The starting design is a 66-residue minibinder that lays its second strand along a strand of the target, a type I restriction enzyme R protein N-terminal domain-containing protein from the Terrabacteria group. Nothing here is measured: all structures and binding effects are computational predictions.

Target: MDKMMALYYDKVGEYVRDMAIEGLYTMPSFRPDLVIENADGHPIAVVEVKSRLNLSTDVATEMRRNILERGLPVHIPYFLLLSQDIGYLWKESKRNGSEETPAYVFPMDKVIARYSKRASDRRLYETELSLLVLQWLTHLSTEALEASEEPEKTLALSGFSDSIKHAMVLIEEEL

Starting design: MDYFYIRLIIKDGDKEQYLIVRVRGFPPEEEIEKYLEKLKEIAGDNPQKLEVYDPSGKKIKIYEIK

Predicted starting complex, target first:
């Protein structure tokens, strides 16, 4: 499995060429911090990253509502809102159109501890956290992580980990 | 507007991890270099490389960190 995961990473150049040649590549007007796309370029998840501690469920729910109102134009199966201490996951309801509280809440402190080379008590800026989350979710999507502890255990139970298997995790930037 | 792609290569022992950044617009070299400095804050002393791909998927530039 580790060898297959490395093979998926080597396909970045092929992915870019295929999307450009076919003309299928269209950026949405809303620009999430990260997006997770299947092999066909269809979005599976959007990920928002916040440089904020002690983010409550109520505030997270309001943040997501505001983001969706700004024009996330399609129904995307998963929505993640992540900070360095806590993460929230929404799973799209089959009823459609109703906003819901997060389906899952999970700690992020162990993820930060595993991937950050800096002192763990330092607050991370959104760019730093986005790159750390990119590394983490790329490992998750390529099955490089086993789901024996949090938050991977919760993400496996939710169906998120299975849904993003072999997907591409991308940061969206405007430089 | 065209999209460029940046592939970040982070080595962890014998393993390489490839991370993808999708960039809207044509990135100036100075902005790419600032982005590399942010990557160093996260990656530490691991060897890193950055590859830039144009909208056609052609690799047009390589930056090596250290």
């Amino acid at each position: 499995m580790d060898k297959m995961m490395a093979l998926y990473y080597d396909k970045v150049g092929e992915y870019v060429r295929d999307m450009a040649i076919e003309g299928l590549y269209t950026m949405p007007s809303f620009r999430p911090d990260l997006v997770i796309e299947n092999a066909d370029g269809h979005p599976i998840a959007v990920v928002e990253v916040k440089s904020r501690l002690n983010l409550s469920t109520d505030v997270a729910t309001e943040m997501r509502r505001n983001i969706l109102e700004r024009g996330l134009p399609v129904h995307i199966p998963y929505f993640l809102l992540l900070s360095q201490d806590i993460g929230y996951l929404w799973k799209e309801s089959k009823r459609n159109g109703s906003e819901e509280t997060p389906a899952y809440v999970f700690p992020m402190d162990k993820v930060i501890a595993r991937y950050s080379k800096r002192a763990s008590d330092r607050r991370l800026y959104e760019t730093e956290l986005s790159l750390l989350v990119l590394q983490w979710l790329t490992h998750l999507s390529t099955e490089a992580l086993e789901a024996s502890e949090e938050p991977e255990k919760t993400l496996a139970l939710s169906g998120f980990s299975d849904s993003i298997k072999h997907a591409m995790v991308l940061i969206e930037e405007e430089l | 507007m065209d999209y460029f792609y940046i592939r970040l290569i982070i080595k962890d022992g014998d393993k390489e991890q490839y991370l993808i950044v999708r960039v809207r617009g044509f990135p100036p070299e100075e902005e790419i270099e600032k982005y590399l400095e942010k990557l160093k804050e996260i990656a530490g002393d691991n060897p890193q490389k950055l590859e830039v791909y144009d909208p056609s998927g052609k690799k047009i530039k390589i930056y090596e960190i250290k």

Binder I20, R22 and R24 form backbone hydrogen bonds with target I171 and E173. Nearby, binder Q17 and L19 meet the target helix carrying Q135 and T138, while the binder's first helix rests against target T127 and E128.

The first candidate changes R to Y at position 24, in the second strand, where the arginine pairs with the backbone of target E173 and touches E174. The variant is predicted to lose affinity. It has no reliable modelled pose, so contacts cannot explain the loss, and the starting design remains the current lead.

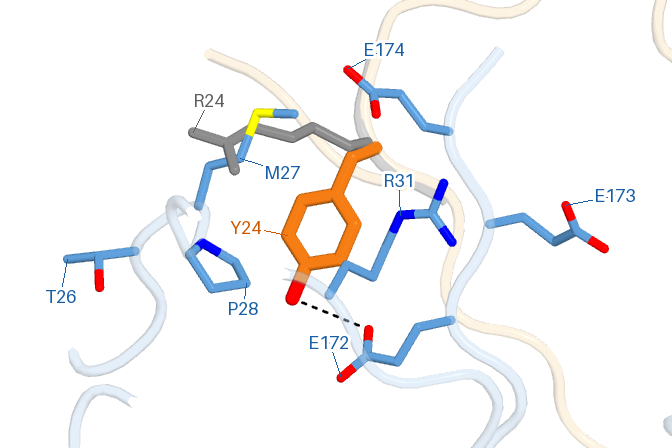
R to Y at position 24 near target M27, R31, E172 and E173, with the old side chain gray, the new one orange and target residues blue. Each close-up shows one of several predicted models, with close polar atoms joined by dashes; the description keeps to bonds found in a majority of the models.

Next is R to D at position 22, where the arginine forms salt bridges with target E37 and E172 and a hydrogen bond with Y25. The predicted effect on binding is negative, and the mutation is dropped. The pose is uncertain, but an aspartate facing these glutamates would plausibly turn attraction into repulsion.

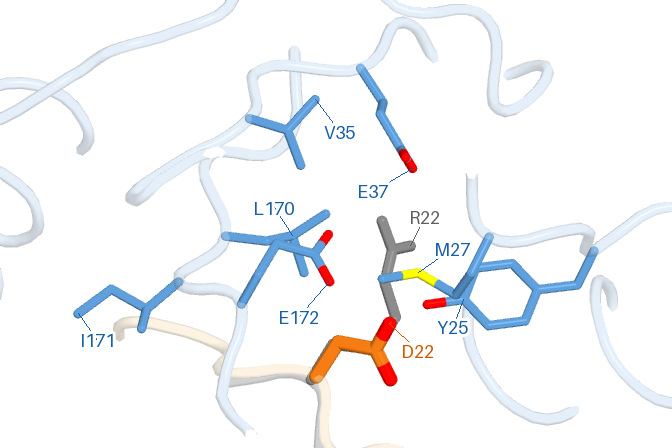
R to D at position 22, overlaid on the earlier pose, with target Y25, E37 and E172.

In the first helix, a candidate changes E to T at position 31, where the glutamate only grazes target L175. Its modelled grip is far tighter than before, and it becomes the current lead. T31 sits against target E173, and binder K34 gains a salt bridge to that residue, although binder R24 loses its backbone bond there. Removing a negative charge near the target's acidic end probably helps.

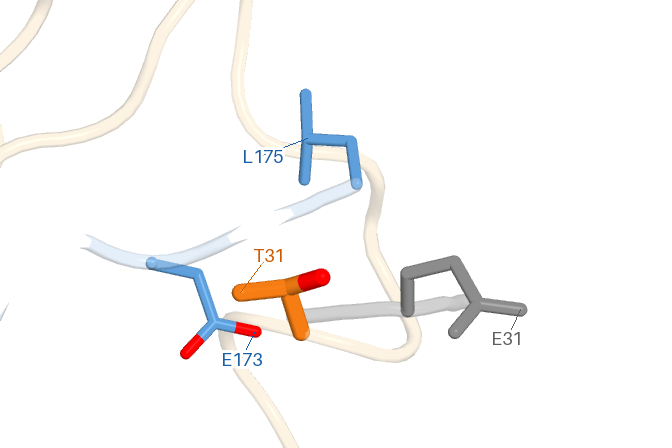
E to T at position 31 with target E173 and L175.

The next candidate combines Y to W at position 5, F to A at position 26, T to N at position 31 and G to S at position 44. In the current lead, Y5 of the first strand touches target Y15, V16 and L170, T31 touches E173, and loop residues F26 and G44 brush L175 and K117 respectively. The variant is expected to lose affinity and is set aside. W5 keeps the same partners, A26 has no lasting contact, N31 hydrogen bonds to the L175 backbone, and S44 reaches Y115. The salt bridge from binder K34 disappears, but no single mutation can be blamed.

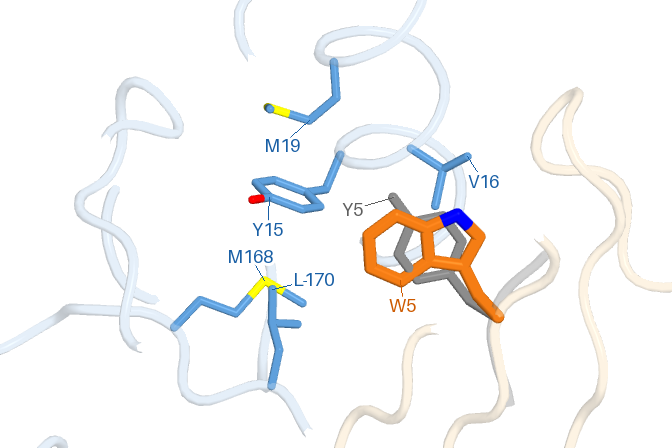
Y to W at position 5 with target Y15, V16 and L170.

R to Y at position 24 returns, now alongside T31, where the arginine only skims target M27, P28, E173 and L175. The computed effect on binding is positive, making this the current lead. Y24 lies against target Y25, M27, R31 and E172, hydrogen bonds to E172 and restores the backbone bond with E173. Since the same mutation fared worse with E31, its value seems to depend on how the neighbouring residues seat this end of the strand.

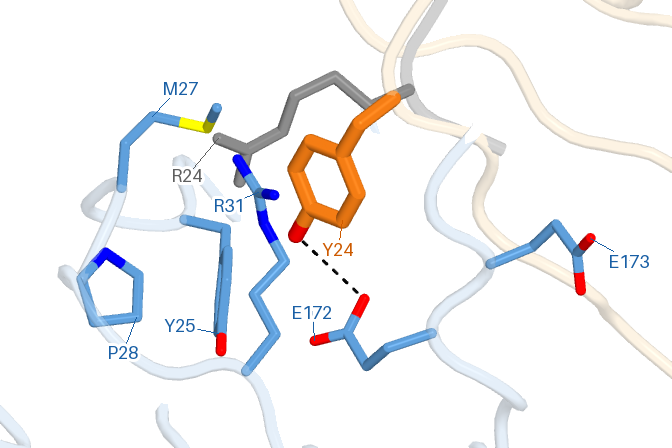
R to Y at position 24 with target Y25, M27, R31, E172 and E173.

One candidate pairs I to Y at position 20 with K to A at position 38. The strand residue I20 touches target M168 and L170, and the helix residue K38 touches L131. The predicted grip is tighter than before, and both mutations carry forward. The pose shifts, with Y20 keeping M168 and the backbone bond to I171, A38 meeting T127 and E128, and binder L8 reaching L131. A smaller residue at 38 may let the helix settle differently, though the two contributions cannot be separated.

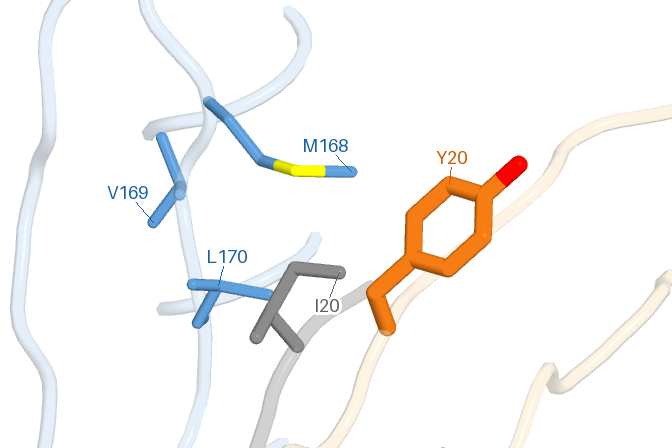
I to Y at position 20 with target M168, V169 and L170.

Next come Y to L at position 18, in the second strand, and G to A at position 25, in the following loop. The old residues have only faint contact with target T138 and L175 respectively. The variant is predicted to roughly keep the affinity of the current lead, which stays. The new residues are just as peripheral, which likely explains the indifference.

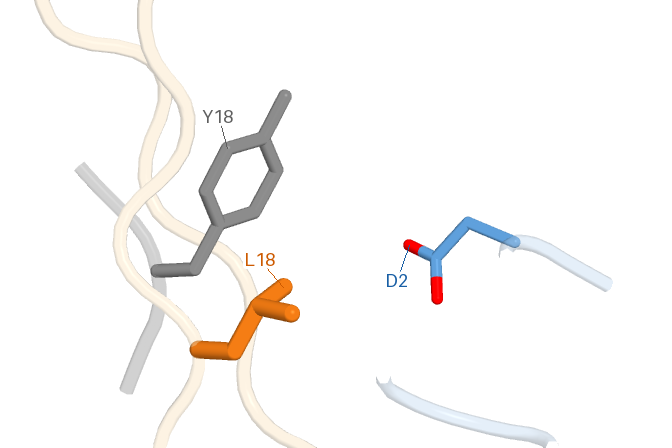
Y to L at position 18 with target D2.

T to N at position 31 now appears alone, replacing a threonine that touches target E173 and L175. The modelled effect on binding is negative, so T31 stays. N31 gains a hydrogen bond to E173 but lets go of L175. Threonine's compact, partly nonpolar side chain may suit this spot better than either asparagine or glutamate, even when a hydrogen bond is on offer.

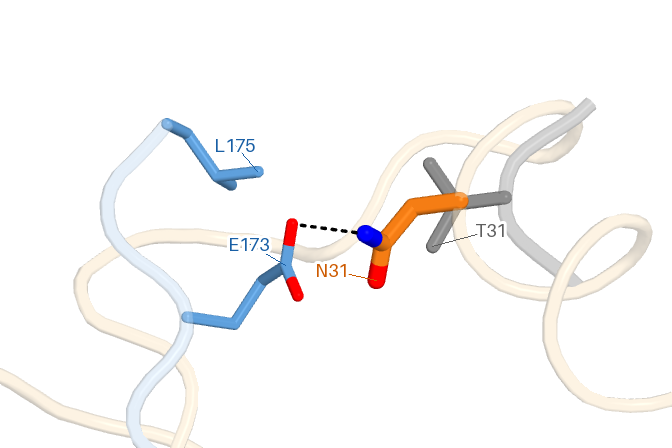
T to N at position 31 with target E173 and L175.

The following candidate joins I to V at position 10 with R to H at position 22. I10, in the first strand, grazes target Q135, while R22 bridges to E37 and E172. The computed grip is looser than before, and neither mutation is kept. V10 has no persistent contact. H22 retains the backbone pairing and hydrogen bonds to E172, but the salt bridges are gone. Losing the positive charge is a likely cause, consistent with the aspartate result, though V10 may contribute.

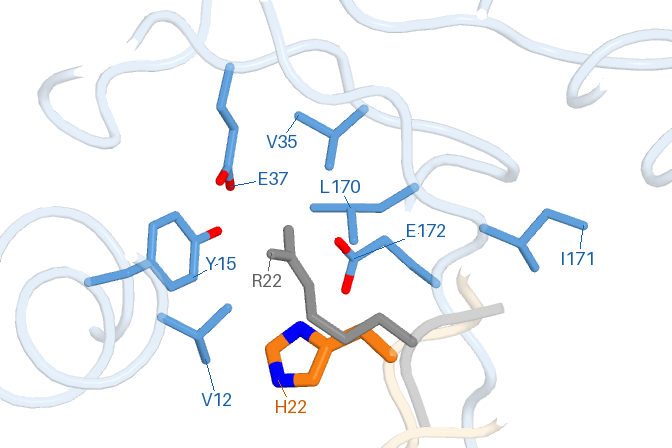
R to H at position 22 with target E37, I171 and E172.

Q to L at position 17 replaces a second-strand glutamine that hydrogen bonds to target Q135 and H139. The variant is expected to have about the same affinity, and the current lead is unchanged. L17 touches both residues without those bonds, while binder D12 picks up a hydrogen bond to H139 and I10 settles against Q135. These gains may offset the loss.

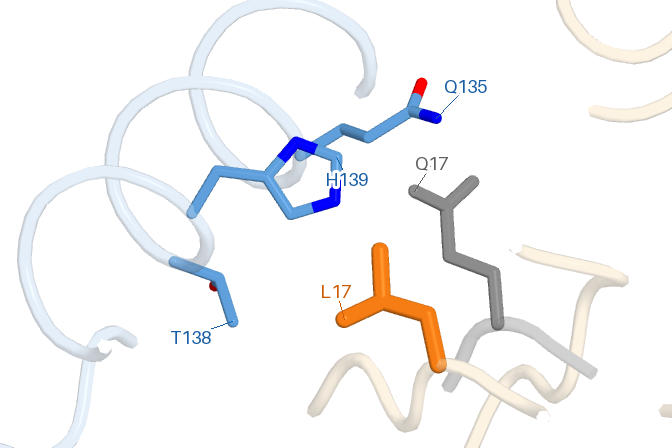
Q to L at position 17 with target Q135, T138 and H139.

V to A at position 21 shortens a side chain that rests on target I171, in the middle of the paired strand. The predicted effect on binding is negative, so valine stays. A21 still reaches I171, but binder T31 loses contact with E173. Alanine probably fills the space less well, and it is also less inclined to form a strand.

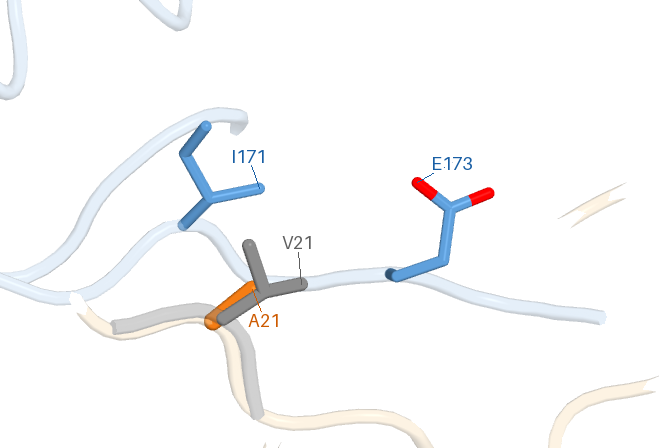
V to A at position 21 with target I171 and E173.

Another candidate combines Q to L at position 17, I to L at position 42, A to S at position 43 and G to F at position 57. Q17 bonds to target Q135 and H139, and I42 in the first helix touches L131, L132 and Q135. A43 brushes K117, and the loop residue G57 has no stable partner. The modelled grip is tighter than before, and this becomes the current lead with all four mutations. In a shifted pose, L17 meets T138 and H139, while L42 touches S116, L131 and L132 and forms a backbone bond with K117. S43 stays marginal, and F57 reaches M168. The leucine at 17 was neutral alone, so the gain probably involves the other mutations, perhaps through the new anchoring at 42 or nonpolar contact at 57.

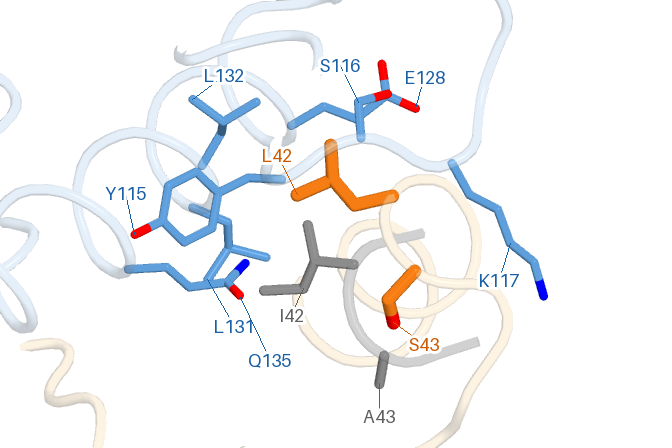
I to L at position 42 and A to S at position 43, with the old binder overlaid on the new pose, near target S116, K117, L131 and L132.

L to H at position 8 alters a first-strand leucine that now only skims target L131. The variant is predicted to lose a great deal of affinity and is discarded. No dependable pose emerges, and so slight a contact does not explain the drop. A polar ring here might disturb the binder's own hydrophobic core.

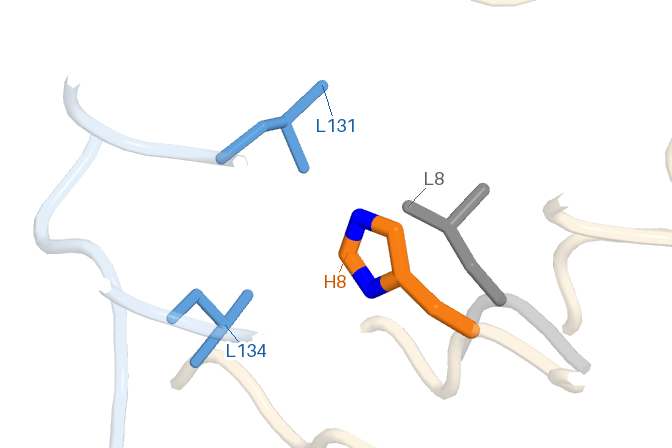
L to H at position 8, overlaid on the earlier pose, with target L131 and L134.

The next candidate carries M to N at position 1, D to P at position 2, R to A at position 22 and F to E at position 26. R22 holds the salt bridges to target E37 and E172. Among the loop residues, M1 grazes target M5, D2 has no steady partner and F26 brushes L175. The computed effect on binding is strongly negative, and the current lead stands. The pose shifts, and A22 keeps the backbone pairing and touches target Y25 but forms no salt bridges. N1, P2 and E26 make little or no contact, and binder Y5 leaves M168 and L170. The missing arginine is again a suspect, although added negative charge at 26 could also matter.

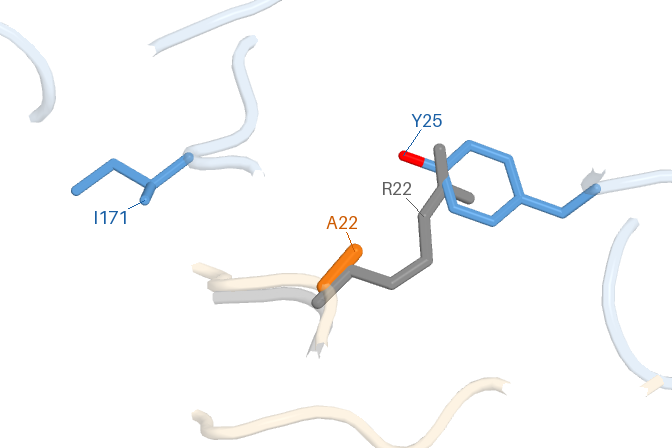
R to A at position 22, with the old binder overlaid on the new pose, near target Y25 and I171.

F to H at position 4 changes a first-strand residue with no lasting target contact. The predicted grip is essentially no tighter or looser than before, and the mutation is not adopted. H4 also stays out of the interface, which probably accounts for the tolerance.

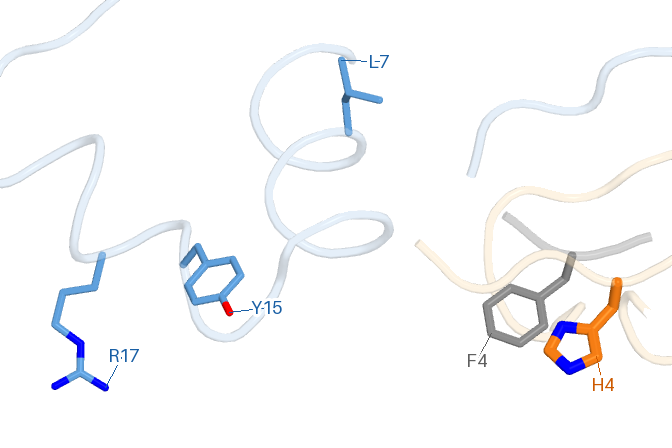
F to H at position 4 with target L7, Y15 and R17.

L to H at position 39 changes a first-helix leucine that lightly touches target L131 and Q135. The variant is expected to roughly keep the affinity of the current lead, so L39 stays. H39 still grazes L131, suggesting that this position adds little to the interface.

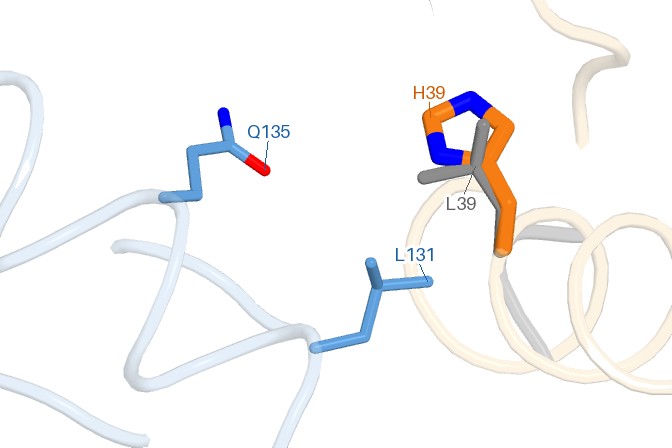
L to H at position 39 with target L131 and Q135.

The best design overall carries L17, Y20, Y24, T31, A38, L42, S43 and F57. It is predicted to bind far better than the starting design, with a confidently modelled interface.

Final design: MDYFYIRLIIKDGDKELYLYVRVYGFPPEETIEKYLEALKELSGDNPQKLEVYDPSFKKIKIYEIK

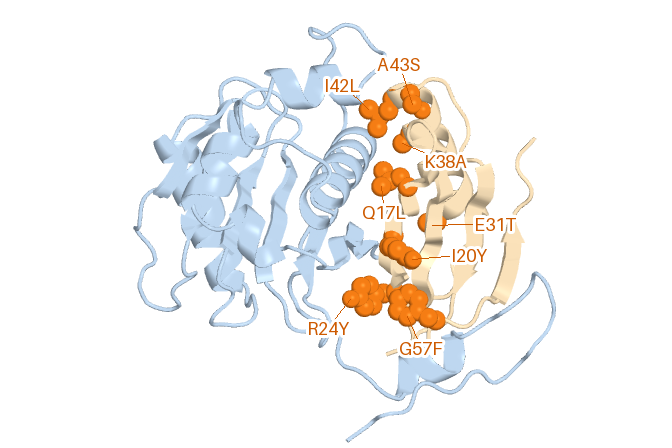
The final complex, with the target pale blue, the binder pale orange and side chains that differ from the start as orange spheres.

For this target, the predictions favor a binder strand that pairs with the backbone of target I171 and E173 through positions 20, 22 and 24. They favor valine over alanine at 21, against target I171, and arginine at 22, facing E37 and E172. Near the target's acidic end, the preferred binder residues are threonine at 31, a lysine at 34 that bridges to E173 and, once T31 is present, tyrosine at 24.

Nonpolar contacts complete the modelled interface. Binder Y5, Y20 and F57 cover target M168, while L19, Y35, A38 and L42 line the target helix from T127 to T138. Of these, positions 20, 38, 42 and 57 changed only in combinations, so their individual worth is uncertain. Binder positions 4, 17, 18, 25 and 39 tolerate the substitutions tried. The predictions argue against giving up the binder's positive charge at 22, placing glutamate or asparagine at 31, or putting histidine in place of leucine at 8.